# Mutating an antibody Fv against RsfS

The target was ribosomal silencing factor RsfS from Atribacterota.

Target sequence: MNPKEKCLIVLEVADEKKMQDVVVLDLRNVFPVADYWIIGSAATFIQTKAIAEEIKKTLDSYSVQPFHIEGFDAGEWILMDYGDVIVHIFREEERQYYQLEKLWRNALLVYSKELQVNKFNEID

Starting Fv, numbered sequentially along each chain: VH: QVQLQESGPGLVKPSQTLSLTCSFSGFSLNTFELAVGWIRQPSGKGLEWLAYIRWPDEKDYNPSLKSRLTISKDTSKNQVSLKITSVTAADTAVYFCARVKRYIFDYWGQGTLVTVSS VL: DIQMTQSTSSLSASVGDRVTITCRASQRIDIWLAWYQQKPGKAVKLLIYYVRLLQSGVPSRFSGSGSGTDYTLTISSLQQEDFATYFCQQSYSDAWTFGQGTKLEIK

Predicted starting complex, target first:
């Protein structure tokens, strides 16, 4: 499964679980370890855990396994490492505190519903 | 609640232009995520995709029919229109409009029959 | 164009049966497959997209599977309302195409 397909499946789960302020960043020019980050938030740690569980369950059904998941127990900032795609699920308060948006200044924004950006045709 | 409804002329003479309108509610064409597309089904035959249009004015057409098709939208009226020029009996079909989300037709209208007279 | 082939045009079954409908693509289409249900006089209904994801409001007796070129729609316990025509559709290429349909009829 290529990175575009992984991102689209994660975005479907994000929509179903009402994940907020979802963005996809192209990091290939900024960060050598991963190609894309998917970042979104939820109001509570119960919701962040539910989103992570559904993402994992859904990608497992396509035989796509994460290398590791970090931060699940606390639910404040969950990182799901699929190699070429990294999913970041924040509780809304922690997203405001960490301001990963500062890293976005150097990354290409390829998806944001709020900003009306969708460049998935350019990922290939 | 997402709803789409097609309207068309019912009967069209050969060589004329077929005009169809899709009126929809429960969403707007105000993001890249959503589009409206057209599909047709001749009697006893399969489905054939025709075109779609999305915000701000991105369009795509079935390559085999592209020279005869024009899709447009009126975002303020929640309407999408399709024109097919130089119609023949082969264009007789039920015409559907449907919402497109991430390359999937997730909600469809009931369809409208268009007959090209012989 | 990618040709989508549903080898069975008509299938007879009874309420409670497990039904499998097949679809084959003329080339690799990976996750870009959807299943639709069509009943006379009703709007076409999306059942399954990206091979196996269930559309909201679709009963869990519907499931999808497959990879590469060979795909299946399964109804685990057929209900009276499931008698309809079923279409597969690929969105892998720029020219989206449908299978010719499989009509599921009451035995």
């Amino acid at each position: 499964m290529n990175p575009k397909e992984k991102c689209l499946i994660v975005l479907e789960v994000a929509d179903e679980k009402k994940m907020q302020d979802v963005v996809v960043l192209d990091l290939r020019n900024v960060f050598p370890v991963a190609d894309y980050w998917i970042i979104g938030s939820a109001a509570t740690f119960i919701q962040t855990k539910a989103i992570a569980e559904e993402i994992k369950k859904t990608l497992d059904s396509y035989s796509v396994q994460p290398f590791h998941i970090e931060g699940f127990d606390a639910g404040e900032w969950i990182l799901m490492d699929y190699g070429d795609v990294i999913v970041h699920i924040f509780r809304e308060e922690e997203r405001q505190y960490y301001q990963l948006e500062k890293l976005w200044r150097n990354a290409l924004l390829v998806y944001s519903k709020e900003l009306q950006v969708n460049k998935f045709n350019e990922i290939d | 609640q997402v709803q789409l409804q097609e309207s068309g002329p019912g009967l069209v003479k050969p060589s004329q232009t077929l005009s169809l309108t899709c009126s929809f509610s429960g969403f707007s064409l105000n993001t890249f995520e959503l589009a409206v597309g057209w599909i047709r089904q001749p009697s006893g035959k399969g489905l054939e995709w025709l075109a779609y249009i999305r915000w701000p004015d991105e369009k795509d057409y079935n390559p085999s029919l592209k020279s005869r098709l024009t899709i447009s939208k009126d975002t303020s009226k929640n309407q999408v229109s399709l024109k097919i020029t130089s119609v023949t009996a082969a264009d007789t079909a039920v015409y559907f409009c449907a919402r497109v989300k991430r390359y999937i037709f997730d909600y469809w209208g009931q369809g409208t029959l268009v007959t090209v007279s012989s | 164009d990618i040709q989508m082939t549903q080898s069975t045009s008509s299938l007879s079954a009874s309420v409670g049966d497990r039904v499998t409908i097949t679809c084959r693509a003329s080339q690799r289409i990976d996750i870009w497959l959807a299943w639709y249900q069509q009943k006379p006089g009703k709007a076409v209904k999306l059942l399954i997209y990206y091979v196996r994801l269930l559309q909201s409001g679709v009963p869990s007796r519907f499931s999808g599977s497959g990879s590469g070129t060979d795909y299946t729609l399964t109804i685990s316990s057929l209900q009276q309302e499931d008698f309809a025509t079923y279409f597969c559709q690929q969105s892998y290429s720029d020219a989206w195409t449908f299978g010719q349909g499989t009509k599921l009829e009451i035995k």

Every structure and binding effect described here was predicted by computer, and none was measured.

## 1. VL L53R

Let's begin in CDR-L2 with VL L53R, which came out far behind the starting design in the prediction. The leucine had rested against Y62, on a target helix. The mutant could not be placed reliably on the target, so we can only infer that a long, charged side chain made a poor substitute for that hydrophobic contact.

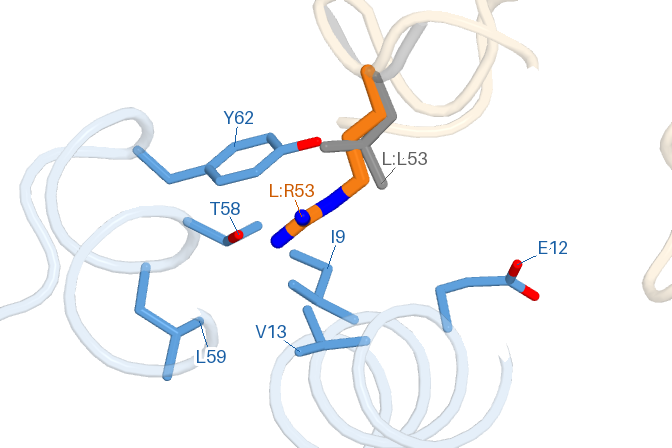
VL L53R laid onto the earlier pose, with the old side chain gray, the new one orange, and target residues including E12, T58 and Y62 blue. Each close-up shows one of several predicted models, with close polar atoms joined by dashes; the text follows the consensus of the predictions, so the two can differ.

## 2. VH K101Y

VH K101Y, in CDR-H3, was predicted to bind much more weakly than the running best, still the starting design. The lysine had formed a salt bridge with target D15. No dependable pose emerged for the mutant, but tyrosine carries no positive charge, and losing that pairing was a likely cost.

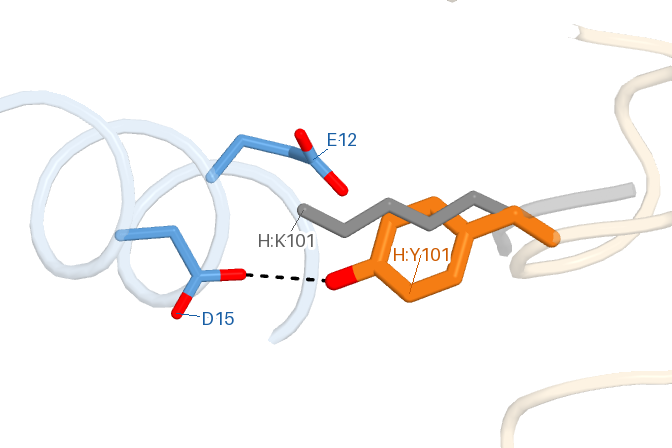
VH K101Y with target E12 and D15.

## 3. VL D30Y

In CDR-L1, VL D30Y underperformed badly in silico. The aspartate had sat near target E5, one negative charge beside another, so you might have expected its removal to help. The mutant's placement was too uncertain to tell us whether the trouble lay in losing the aspartate or in adding a bulky ring.

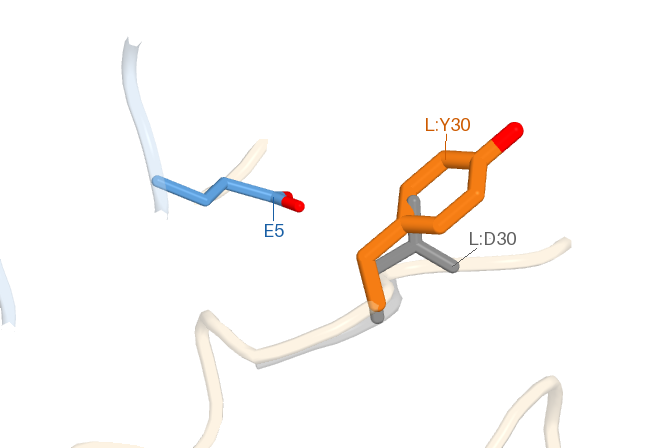
VL D30Y with target E5.

## 4. VL R52K

Back in CDR-L2, VL R52K came out behind in the prediction. The arginine had lain against target S61 and Y62 and hydrogen-bonded to the backbone of S61. Lysine preserved the charge, and without a trustworthy model of the complex, the drop went unexplained.

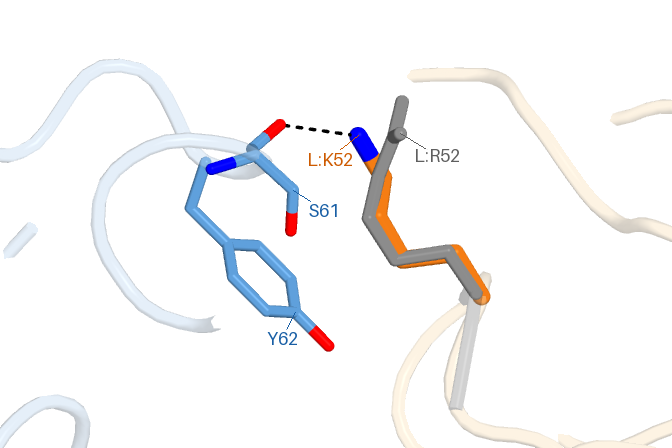
VL R52K with target S61 and Y62.

## 5. VH W55F

VH W55F, in CDR-H2, was predicted to bind more weakly. Tryptophan had leaned on Q116, in a target strand, whereas phenylalanine found no lasting contact. Presumably the smaller ring could not reach across the same gap.

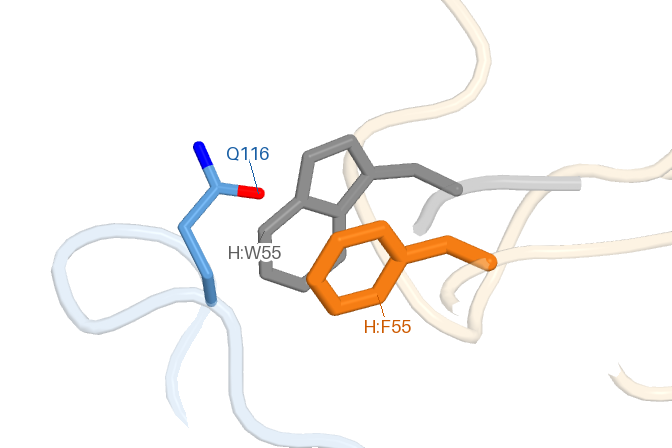
VH W55F with target Q116.

## 6. VL L53V

VL L53V fell far behind in the prediction. Valine kept the hydrophobic character of the leucine that had met target Y62, yet no clear binding arrangement emerged. Taken with the arginine mutant, this suggested that the position needed leucine's length and shape, and that being hydrophobic was not enough.

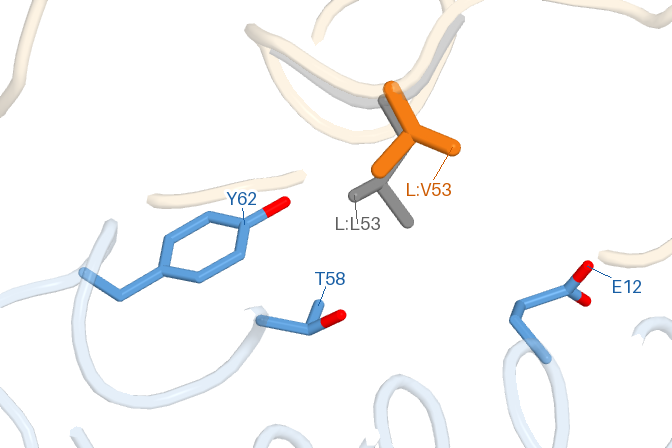
VL L53V laid onto the earlier pose, with target E12, T58 and Y62.

## 7. VL W32F

VL W32F, in CDR-L1, outperformed the starting design in silico and became the running best. Tryptophan had packed against target E5 and L8 and donated a hydrogen bond to E5. Phenylalanine gave up that bond but kept the packing.

Now consider the neighbours. VL D30 settled against target E5, and VL I31 gained a backbone hydrogen bond to it. On the other chain, VH F32 gained one to target Q116. The smaller ring may have let the loops sit more snugly.

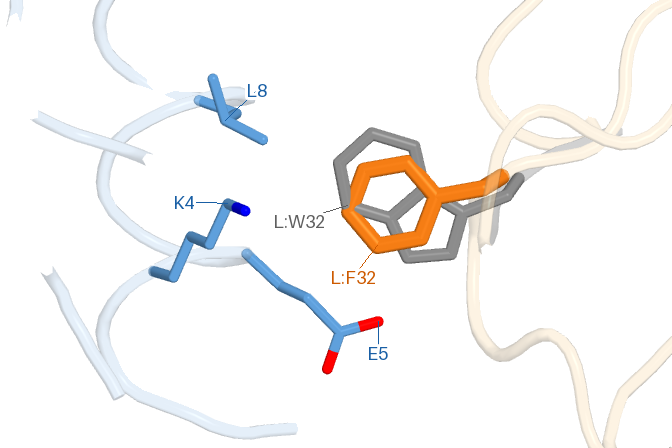
VL W32F with target K4, E5 and L8.

## 8. VL L53G

VL L53G was predicted to bind far more weakly than the new running best. Glycine, having no side chain, only grazed target Y62. Further away, VL D30 lost its packing against target E5, and VH F32 lost both its packing against target K113 and its backbone bond to Q116. Arginine, valine and glycine had now all fared poorly, so the leucine's fit probably helped seat the whole Fv.

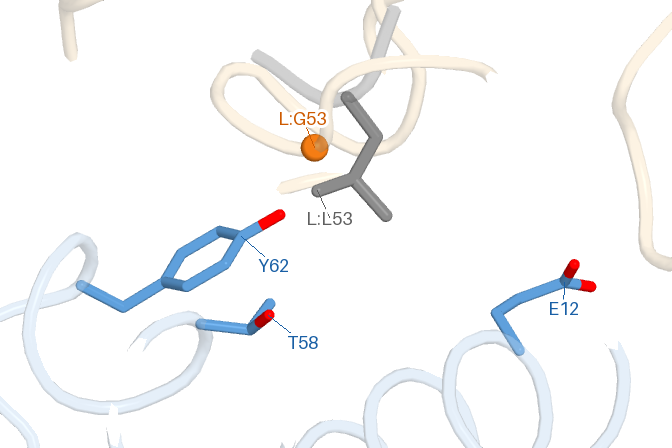
VL L53G with target E12, T58 and Y62.

## 9. VH R54N+D60Y

The CDR-H2 double mutant VH R54N+D60Y came out far ahead in the prediction, and both mutations were carried forward. Neither original residue had held a stable contact with the target. Nor did the new asparagine, and the tyrosine merely brushed target N121.

Elsewhere, VH E33 gained a hydrogen bond to target N118, and VH Y103 packed against target L8. Meanwhile, the backbone bonds from VH N30 and F32 to target Q116 disappeared, as did the packing of VH E33 on target K113. The effect may have been indirect, but these contacts did not explain its size, and we cannot credit either mutation alone.

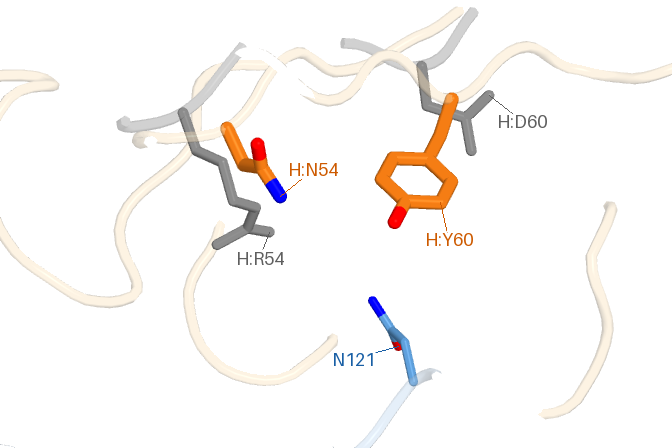
VH R54N+D60Y with target N121.

## 10. VL Y50V

VL Y50V, in CDR-L2, underperformed the running best in silico. Tyrosine had covered target L8 and E12, one helical turn apart. Valine kept the backbone hydrogen bond to target Y62 and packed on that residue instead. Although VH R102 gained packing against target E12, VL Y49 lost its hydrogen bond to E12, and VL L53 slipped off target Y62. The large ring seemed better suited to spanning this surface.

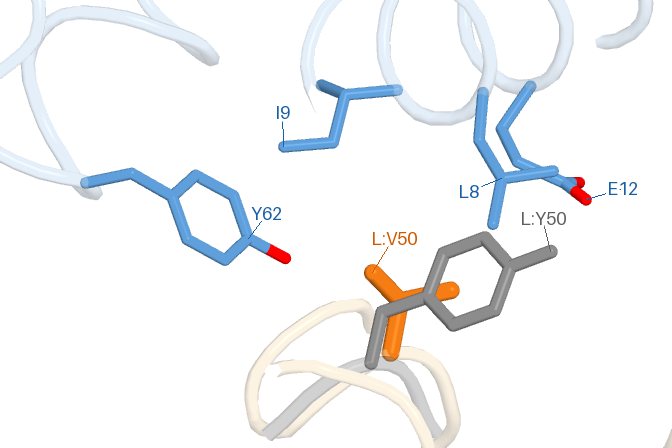
VL Y50V with target L8, I9, E12 and Y62.

## 11. VH I104R

VH I104R, in CDR-H3, was predicted to bind more tightly and became the running best. Isoleucine had made no consistent contact with the target, while arginine formed a salt bridge with target E12. Recall that target E12 and D15 lay along the same helix, making an acidic patch that suited a long, positive side chain. The new pairing apparently outweighed the loss of packing between VL I31 and target Y62.

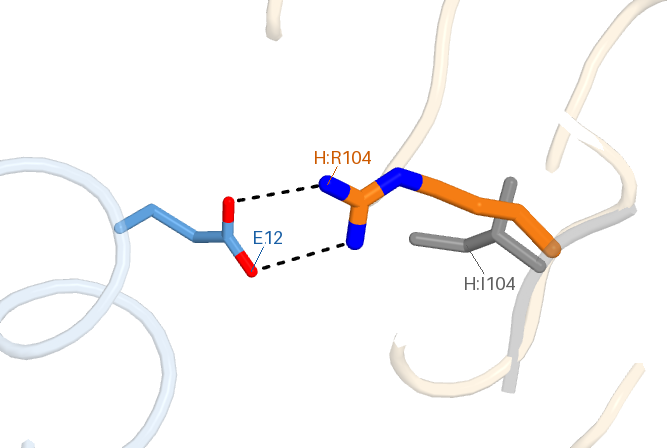
VH I104R with target E12.

## 12. VH E33F

In CDR-H1, VH E33F came out behind in the prediction. The glutamate had been close to the like charge of target D15, but it had also packed on target Y111 and hydrogen-bonded to Y111 and N118. Phenylalanine only skimmed target K113 and N118, and the salt bridge from VH K101 to target D15 was lost too. The glutamate's polar contacts were probably worth more than any repulsion cost.

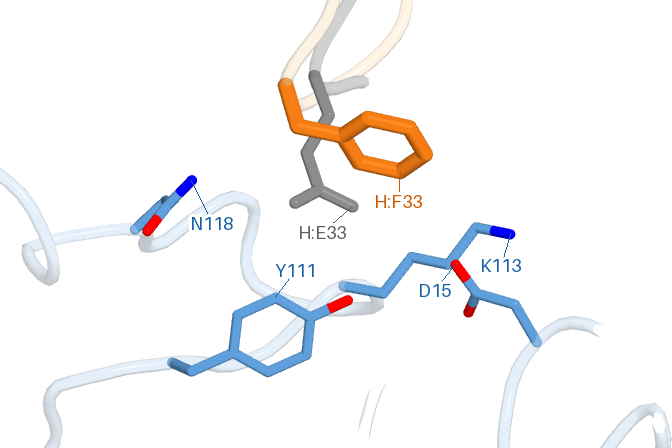
VH E33F with target D15, Y111, K113 and N118.

## 13. VH N30M+E33W

VH N30M+E33W, in the same loop, underperformed in silico. At VH position 30, both asparagine and methionine made only glancing contact with target Q116. Tryptophan spread across target L8, L11, Y111, N118 and F120, but without the glutamate's hydrogen bonds. We cannot separate the two mutations, though the result fitted the idea that aromatic packing could not replace those bonds.

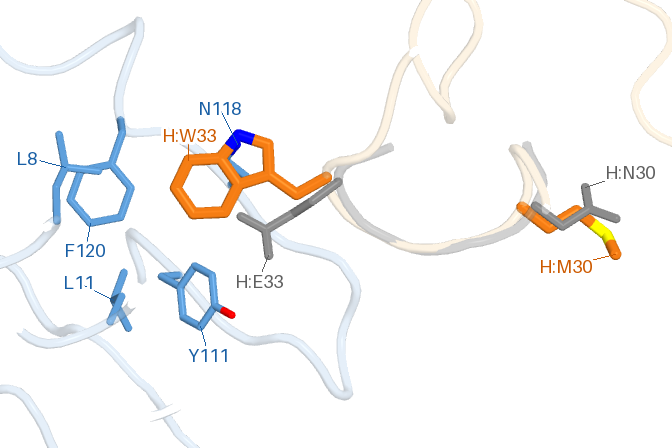
VH N30M+E33W with target L8, L11, Y111, N118 and F120.

## 14. VL R52K

VL R52K, now made on the updated running best, came out about level in the prediction and was not kept. Lysine reproduced arginine's hydrogen bond to the backbone of target S61, along with its packing on S61 and Y62. The same mutation had fallen behind earlier, so its effect appeared to depend on the rest of the Fv.

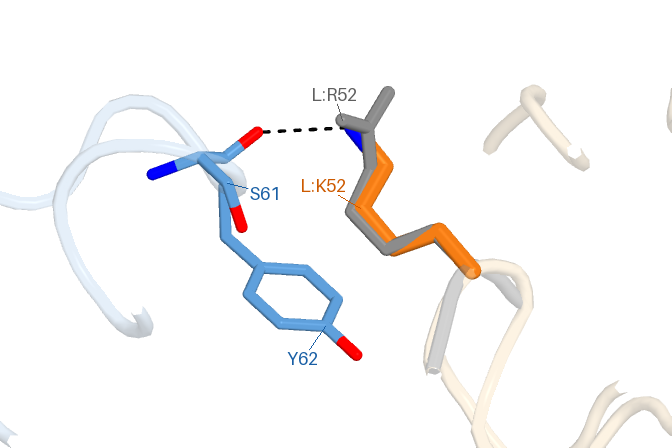
VL R52K with target S61 and Y62.

## 15. VH R102L

VH R102L, in CDR-H3, was predicted to bind much more weakly. Arginine had formed salt bridges with target E12 and D15 and a hydrogen bond with target Y111. Leucine could do neither and scarcely reached target E12 and N118. VH E33 also lost its bond to target N118 and its proximity to D15. The arginine had likely anchored the loop across both helix and strand.

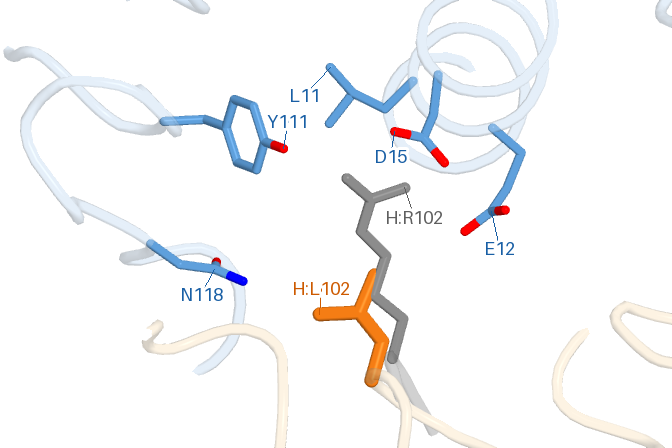
VH R102L with target L11, E12, D15, Y111 and N118.

## What the predictions favored

The best design overall was mutant 11, which carried VH R54N+D60Y+I104R and VL W32F. It came out far ahead of the start in the prediction, with a confidently modelled interface.

Its sequence: VH: QVQLQESGPGLVKPSQTLSLTCSFSGFSLNTFELAVGWIRQPSGKGLEWLAYINWPDEKYYNPSLKSRLTISKDTSKNQVSLKITSVTAADTAVYFCARVKRYRFDYWGQGTLVTVSS VL: DIQMTQSTSSLSASVGDRVTITCRASQRIDIFLAWYQQKPGKAVKLLIYYVRLLQSGVPSRFSGSGSGTDYTLTISSLQQEDFATYFCQQSYSDAWTFGQGTKLEIK

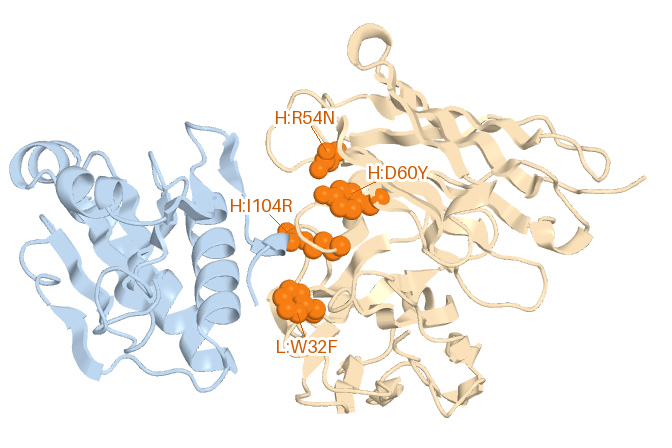
The final complex, with the target pale blue, the Fv pale orange, and side chains that differ from the start as orange spheres.

So what did this target want? At its acidic E12 and D15, the predictions favored long, positive side chains, supplied by VH K101, R102 and R104. Next door, they favored the hydrogen bonds from VH E33 to target Y111 and N118.

Around target L8 and Y62, they favored side chains of a particular size: phenylalanine at VL 32, tyrosine at VL 50 and leucine at VL 53. Arginine was the safer choice at VL 52, facing target S61. In CDR-H2, they favored VH N54 and Y60 as a pair and, in the starting design, tryptophan over phenylalanine at VH 55.

The predictions argued against removing positive charge from CDR-H3, shrinking VL Y50 or L53, or putting arginine at VL 53. They also argued against swapping VL D30 or VH E33 for an aromatic residue simply because a like charge lay nearby.